The target was a collagen-like triple helix repeat-containing protein from Romboutsia, possibly just one domain of it. Its binding site spanned several strands and their neighbouring loops. Every structure and outcome described here was computed rather than measured.

Target sequence: ATGPQGPAGAQGATGPQGPAGPNVVADNADIYRVTNTAVISQGNTIPFDASLINSPSGAISFTNGNSTINLGANMTFFVRFTATSETGIPYAIGLRLNGLGINGSIASAQVADTSISNGAIVKTGATGGQLDLFVSFANQTISLLKFETSLQIIRLA

The starting design was a 65-residue minibinder: SGPYAGYSEEKLRRSLTGSELLIQWLQEELRRMADEPPEARESYEQSLAAAQRAAQRLRELLAAI

Structure prediction before any mutation:
Amino acid sequence: ATGPQGPAGAQGATGPQGPAGPNVVADNADIYRVTNTAVISQGNTIPFDASLINSPSGAISFTNGNSTINLGANMTFFVRFTATSETGIPYAIGLRLNGLGINGSIASAQVADTSISNGAIVKTGATGGQLDLFVSFANQTISLLKFETSLQIIRLA
Amino acid sequence: SGPYAGYSEEKLRRSLTGSELLIQWLQEELRRMADEPPEARESYEQSLAAAQRAAQRLRELLAAI
Repeated sequence: ATGPQGPAGAQGATGPQGPAGPNVVADNADIYRVTNTAVISQGNTIPFDASLINSPSGAISFTNGNSTINLGANMTFFVRFTATSETGIPYAIGLRLNGLGINGSIASAQVADTSISNGAIVKTGATGGQLDLFVSFANQTISLLKFETSLQIIRLA
Repeated sequence: SGPYAGYSEEKLRRSLTGSELLIQWLQEELRRMADEPPEARESYEQSLAAAQRAAQRLRELLAAI
């Protein structure tokens, strides 16, 4: 609806508001850890052992235990992640699409047991995309904590 | 005091080595991103500054032992 309406009885030059838009529940996913990870090294992806996916169009698909989330073609997604490691500090993680780092998505932890987060607006091309969370730097192995390691995806377009 | 309270000397030294290596990695990534817009580089620059502060703090803690 427009901003505050004027008083009743005045001229109504504005036509009726158009119909409500389509269903606003966009394809979405919550992808997370319910157990601590095994040790993970630099250059590995982060696996997720649980998920809640509401994506009837198939725009987001994921199989628990994998690291790769499949995204539909020619779409735009909002992606955020959080992670906490008790070991292997410092480290850095970031998002990749089709194995290529997504600029601006890196986050690093300098101290153990610190929650880090970042994200990106992810746009897929004609062949879609394989999204993962990647250990971009670690001098030692890391182990990510259950319930504090997750990734959320919402389709924007 | 601070976030490294209770760390053994060994853990402080490993943390410092890690921070120094992370600094080197971030500097190299920023060189590779020289032509990227400032917005794309900002998270790397913020991480670099944080890693540099961590390394300095760890050096100070180790010097006090």

On the binder's first helix, L21, L22 and W25 gathered around target F137, with L22 also reaching P90. The second helix ran past target G104, I106, S108 and Q110, while binder P3 and Y4 rested on target V111. Each variant was made from, and compared with, the best design so far, called the parent.

## Variant 1: S19M+A51H

Once S19M+A51H was introduced, the design became a weaker binder in the prediction. Binder S19 had grazed target P90 and Q110, and A51 had grazed Q110. The variant could not be placed reliably. Larger side chains may have crowded Q110, though neither edit was tested alone.

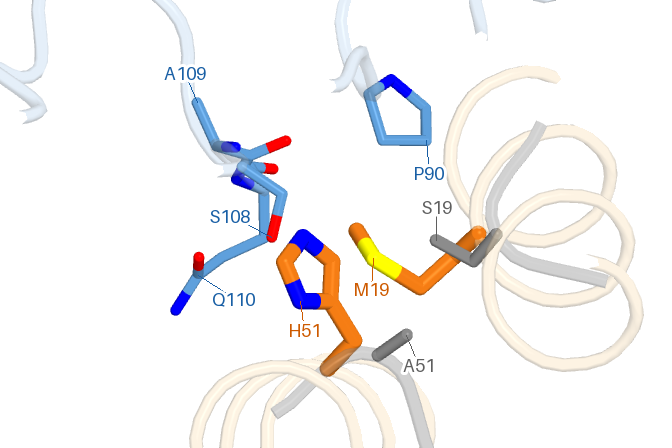
S19M+A51H near target P90 and Q110, with old side chains gray, new ones orange and target residues blue. The close-ups each come from a single predicted structure, whose polar contacts are dashed; the discussion ignores those that don't recur across predictions.

## Variant 2: L21V

With L21V made, the binder was expected to grip the target more loosely than the parent did. Both leucine and valine sat against target F137, so no partner was lost. The shorter valine may have covered the aromatic ring less well, and it also suits helices less.

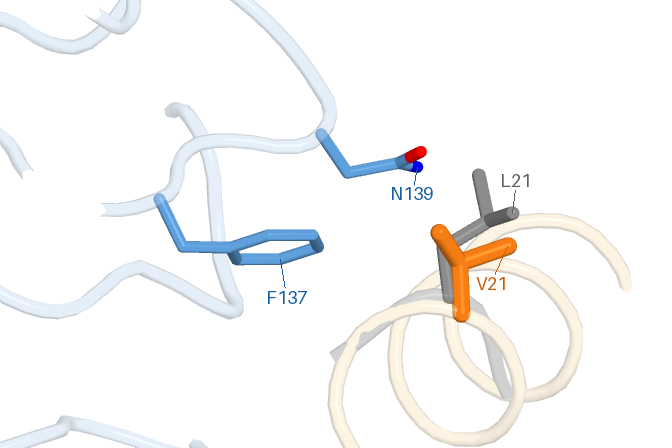
L21V beside target F137 and N139.

## Variant 3: L21F+L22E

Much weaker binding was computed for L21F+L22E. Both binder leucines had leaned on target F137, and L22 on P90 too. No dependable binding arrangement remained. Burying a charged glutamate against these nonpolar rings was a plausible cost, although the bulkier F21 may have contributed.

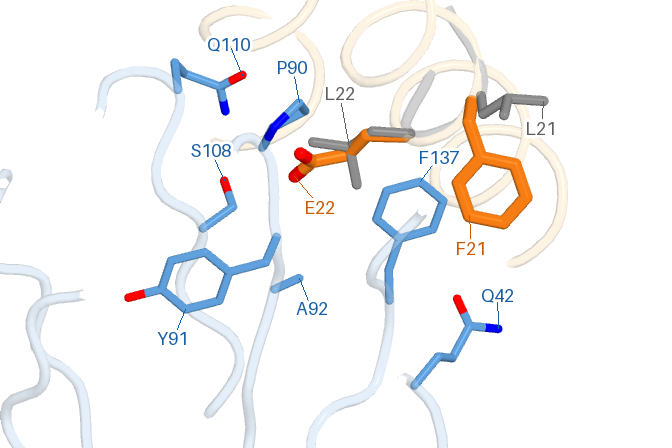
L21F+L22E laid onto the parent's pose, near target P90, Y91 and F137.

## Variant 4: K11L+Q27R

In the modelled complex, K11L+Q27R was an affinity-enhancing change. Neither first-helix position had held a steady target contact. Now L11 brushed target I89, while R27 still had no partner. Elsewhere, binder Y7 and S15 gained hydrogen bonds to the backbone of target G88, and L22 lost its packing on P90. This suggested a shift in how the binder sat, attributable to neither edit alone. Both were carried forward.

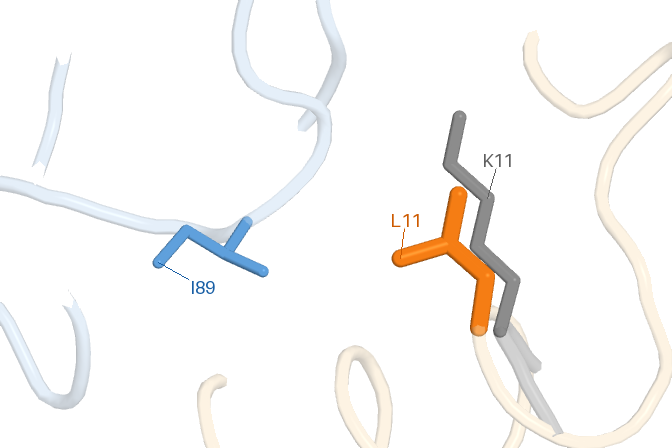
K11L beside target I89.

## Variant 5: Y7F+S43L

Compared with the parent, the binder carrying Y7F+S43L showed a large loss of predicted affinity. Binder Y7, in a loop, had hydrogen-bonded to the target backbone at G88 and A112, and S43, on the second helix, at G104. Each edit removed a hydroxyl, which may explain why the binder's placement became uncertain.

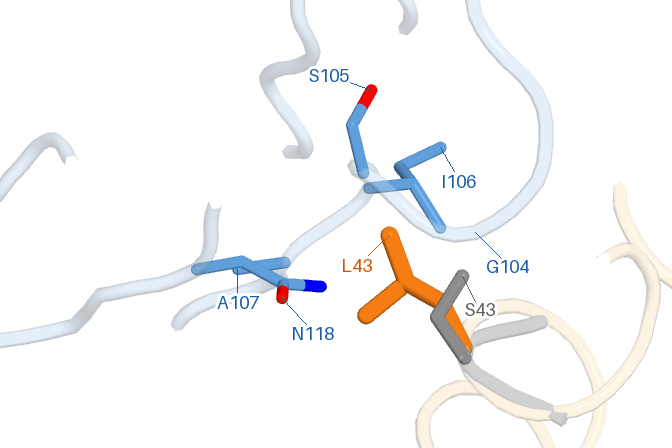
S43L laid onto the parent's pose, near target G104, S105 and I106.

## Variant 6: S15P+S43R

Introducing S15P+S43R made the design a much weaker predicted binder. Binder S15 and S43 had hydrogen-bonded to the backbone of target G88 and G104, respectively, and the variant gave no convincing complex. Proline could have distorted the first helix, while arginine was perhaps too long to replace a serine so near the target.

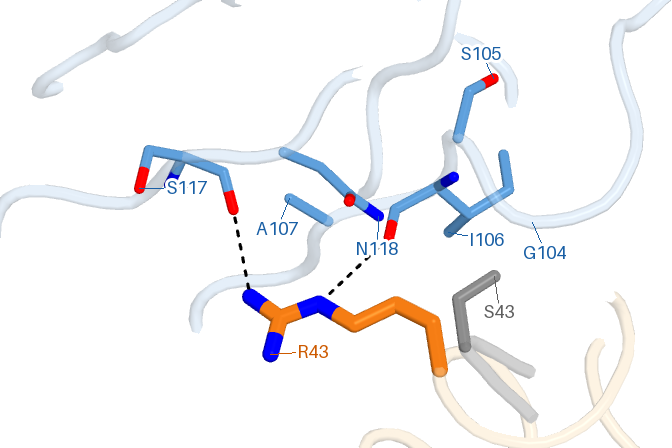
S43R near target G104, I106 and N118.

## Variant 7: L21S+W25L

Once L21S+W25L was made, the modelled grip was far looser than the parent's. Binder L21 had lain against target F137 and N139, and W25 across I106, S136 and F137. The new contacts could not be established, but shrinking both side chains probably stripped away much of the hydrophobic contact.

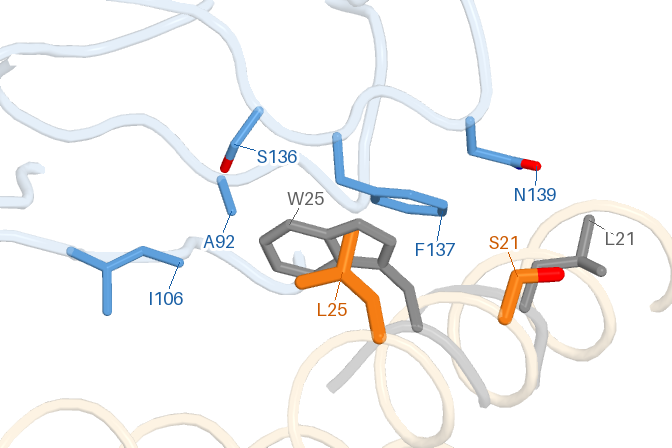
L21S+W25L facing target I106, S136, F137 and N139.

## Variant 8: A54Q

For A54Q, the computation gave much weaker binding. This second-helix position pressed against target Q110 both before and after, but binder Y7 lost its hydrogen bond to target G88. The longer glutamine may have nudged the binder out of position, disturbing a contact elsewhere.

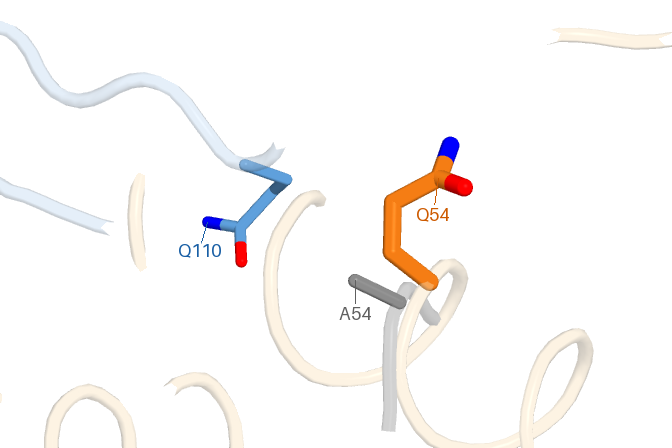
A54Q beside target Q110.

## Variant 9: R14G+S47L

R14G+S47L was predicted to be a strongly affinity-reducing change. Binder R14 had only skimmed target Q140, whereas S47 had hydrogen-bonded to target S108. The variant found no well-defined position. Leucine could not supply that side-chain bond, and the flexible glycine may also have destabilized the first helix.

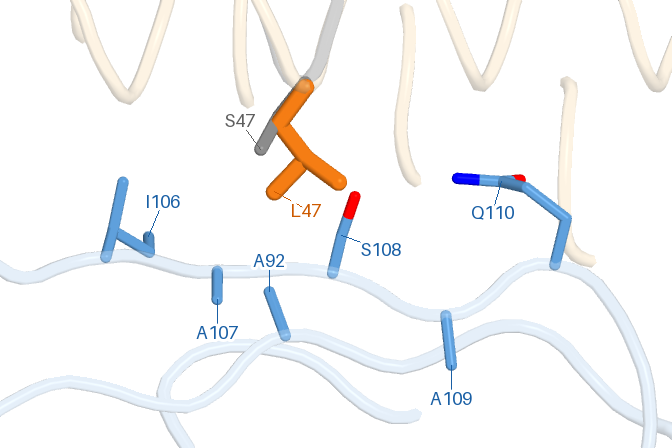
S47L laid onto the parent's pose, near target I106 and S108.

## Variant 10: G18R+E39D

Against the parent, the binder with G18R+E39D showed a steep drop in computed affinity. Binder G18 had lightly touched target P90, F137 and N139, as E39 had G104. No trustworthy arrangement emerged. Arginine in a space occupied by glycine seemed a likelier cause than the conservative E39D, though the two were not separated.

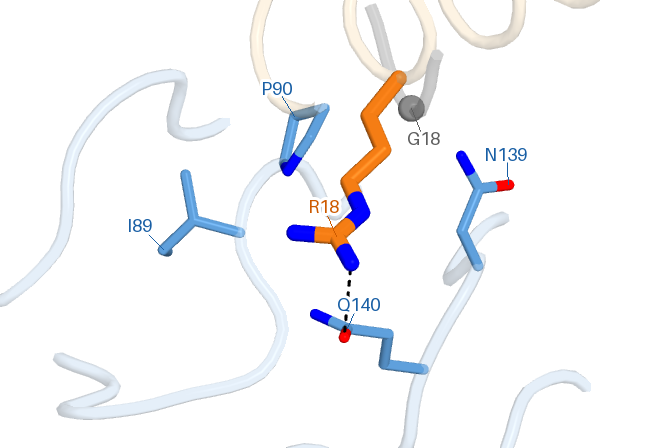
G18R near target I89, P90, N139 and Q140.

## Variant 11: M33H+E36L

With M33H+E36L introduced, the design was predicted to bind much more weakly. Binder M33, on the first helix, had rested on target N103, which E36 in the following loop only grazed. The variant's placement was unresolved, and those modest contacts did not explain so large a loss.

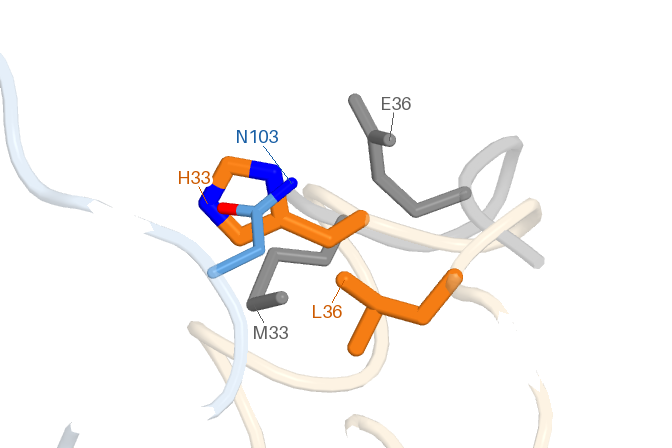
M33H+E36L around target N103.

## Variant 12: L22W+S47I

After L22W+S47I, the binder was expected to hold the target far more loosely than the parent did. Binder L22 had contacted target F137, and S47 had bonded to S108. No reliable fit was found. Tryptophan may have overfilled its space, while isoleucine lacked the hydroxyl of serine.

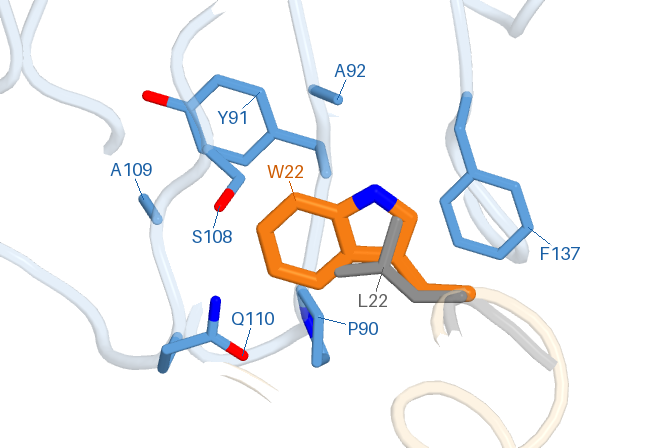
L22W laid onto the parent's pose, among target P90, Y91, S108 and F137.

## Variant 13: P3V+S47W

Computed binding was much weaker for P3V+S47W. Binder P3 had sat against target V111, and S47 had hydrogen-bonded to S108; where the variant sat was unclear. Every bulky replacement of S47 had accompanied a large loss, suggesting a need for a small polar residue, though each came with another edit.

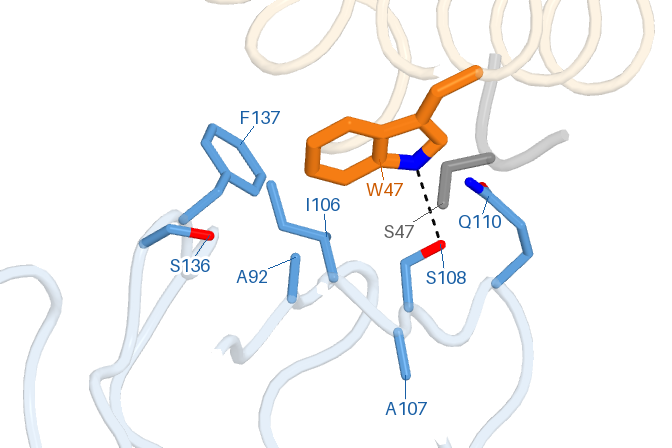
S47W near target I106, S108 and F137.

## Variant 14: M33L

For the modelled complex, M33L was an affinity-enhancing edit. Binder L33 touched target N103 more lightly than methionine had, so the contacts did not explain the gain. Leucine, which is less flexible and well suited to helices, may have steadied the binder itself. The edit joined the parent.

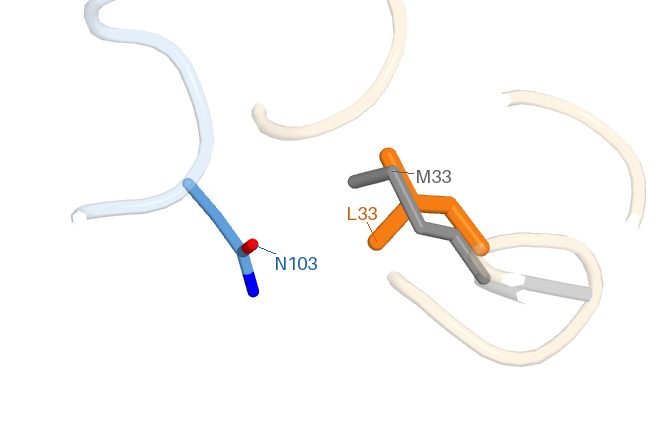
M33L beside target N103.

## Variant 15: L22M+E28R

Relative to the parent, the binder carrying L22M+E28R gained predicted affinity. Where binder L22 had packed against target F137, M22 also reached P90, Y91 and S108, and binder S19 gained a hydrogen bond to target Q110. Position 28 had no lasting target contact either way. Slender, flexible methionine plausibly fitted where charged glutamate and bulky tryptophan had not, although its effect was not isolated. Both edits were kept.

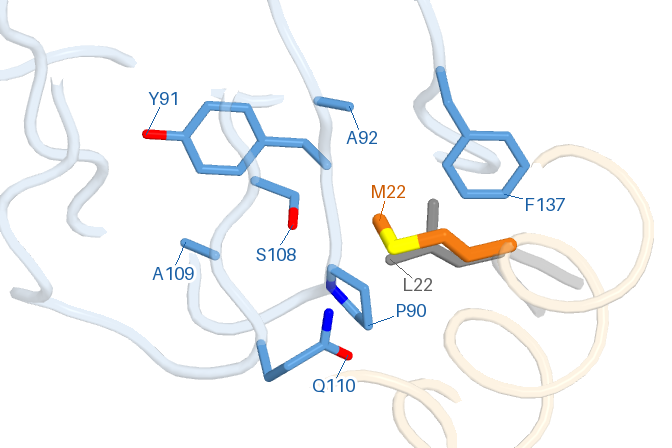
L22M among target P90, Y91, S108 and F137.

## Variant 16: Y7L+R14K

Once Y7L+R14K was made, the predicted grip was looser than the parent's. Binder L7 lost the tyrosine's hydrogen bonds to target G88 and A112, and K14 merely brushed N139, whereas R14 had lain against Q140. Binder A50 gained contact with target Q110, but the hydrogen bonds from binder S15 and S19 disappeared, as did the packing of L21 on target N139. Releasing the loop may have unsettled the first helix.

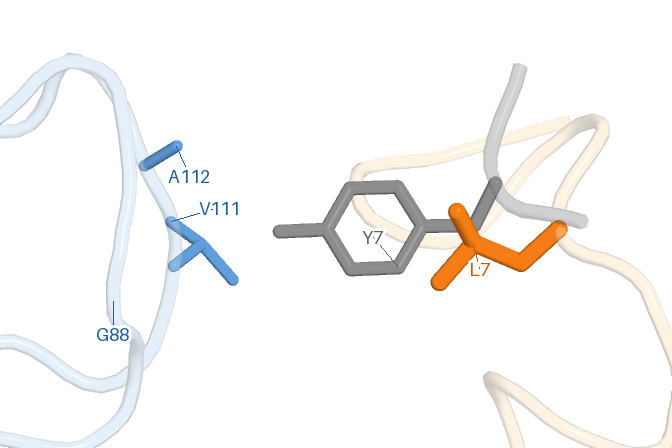
Y7L near target G88, V111 and A112.

## The resulting design

The best design was variant 15, which carried K11L+L22M+Q27R+E28R+M33L. It was predicted to bind far better than the starting design, with a confidently modelled interface.

Final sequence: SGPYAGYSEELLRRSLTGSELMIQWLRRELRRLADEPPEARESYEQSLAAAQRAAQRLRELLAAI

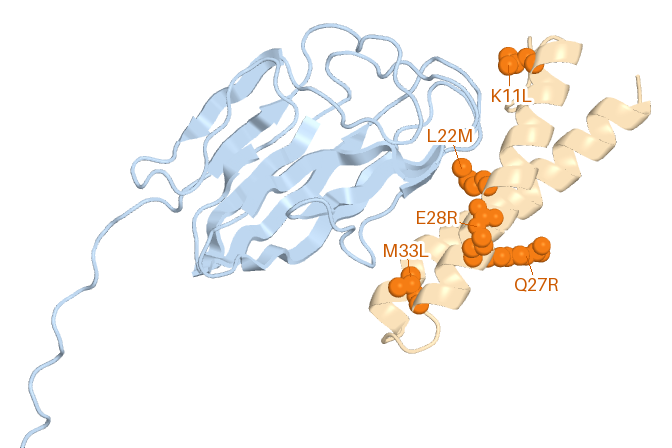
The whole final complex, with the target pale blue, the binder pale orange and side chains that differ from the start as orange spheres.

The predictions favored a hydrophobic patch around target F137, made of leucine at binder position 21, flexible methionine at 22 and tryptophan at 25. Around it, they favored hydroxyl-bearing residues: binder Y7, S15 and S43 bonded to the backbone of target loops, S47 to S108, and S19 to Q110. Binder P3 and Y4 covered target V111, Y44 covered I106, and A40 made a backbone hydrogen bond with G104, although their separate contributions were untested. Leucine was preferred at 33, while L11, R27 and R28 were supported only as members of paired edits.

The changes to avoid, judged mostly from paired edits, were shrinking binder L21 or W25, placing charge or a large ring at 22, removing the hydrogen-bonding hydroxyls, and adding bulk at G18, S43, S47 or A54, where small residues appeared to let the helices lie close to the target.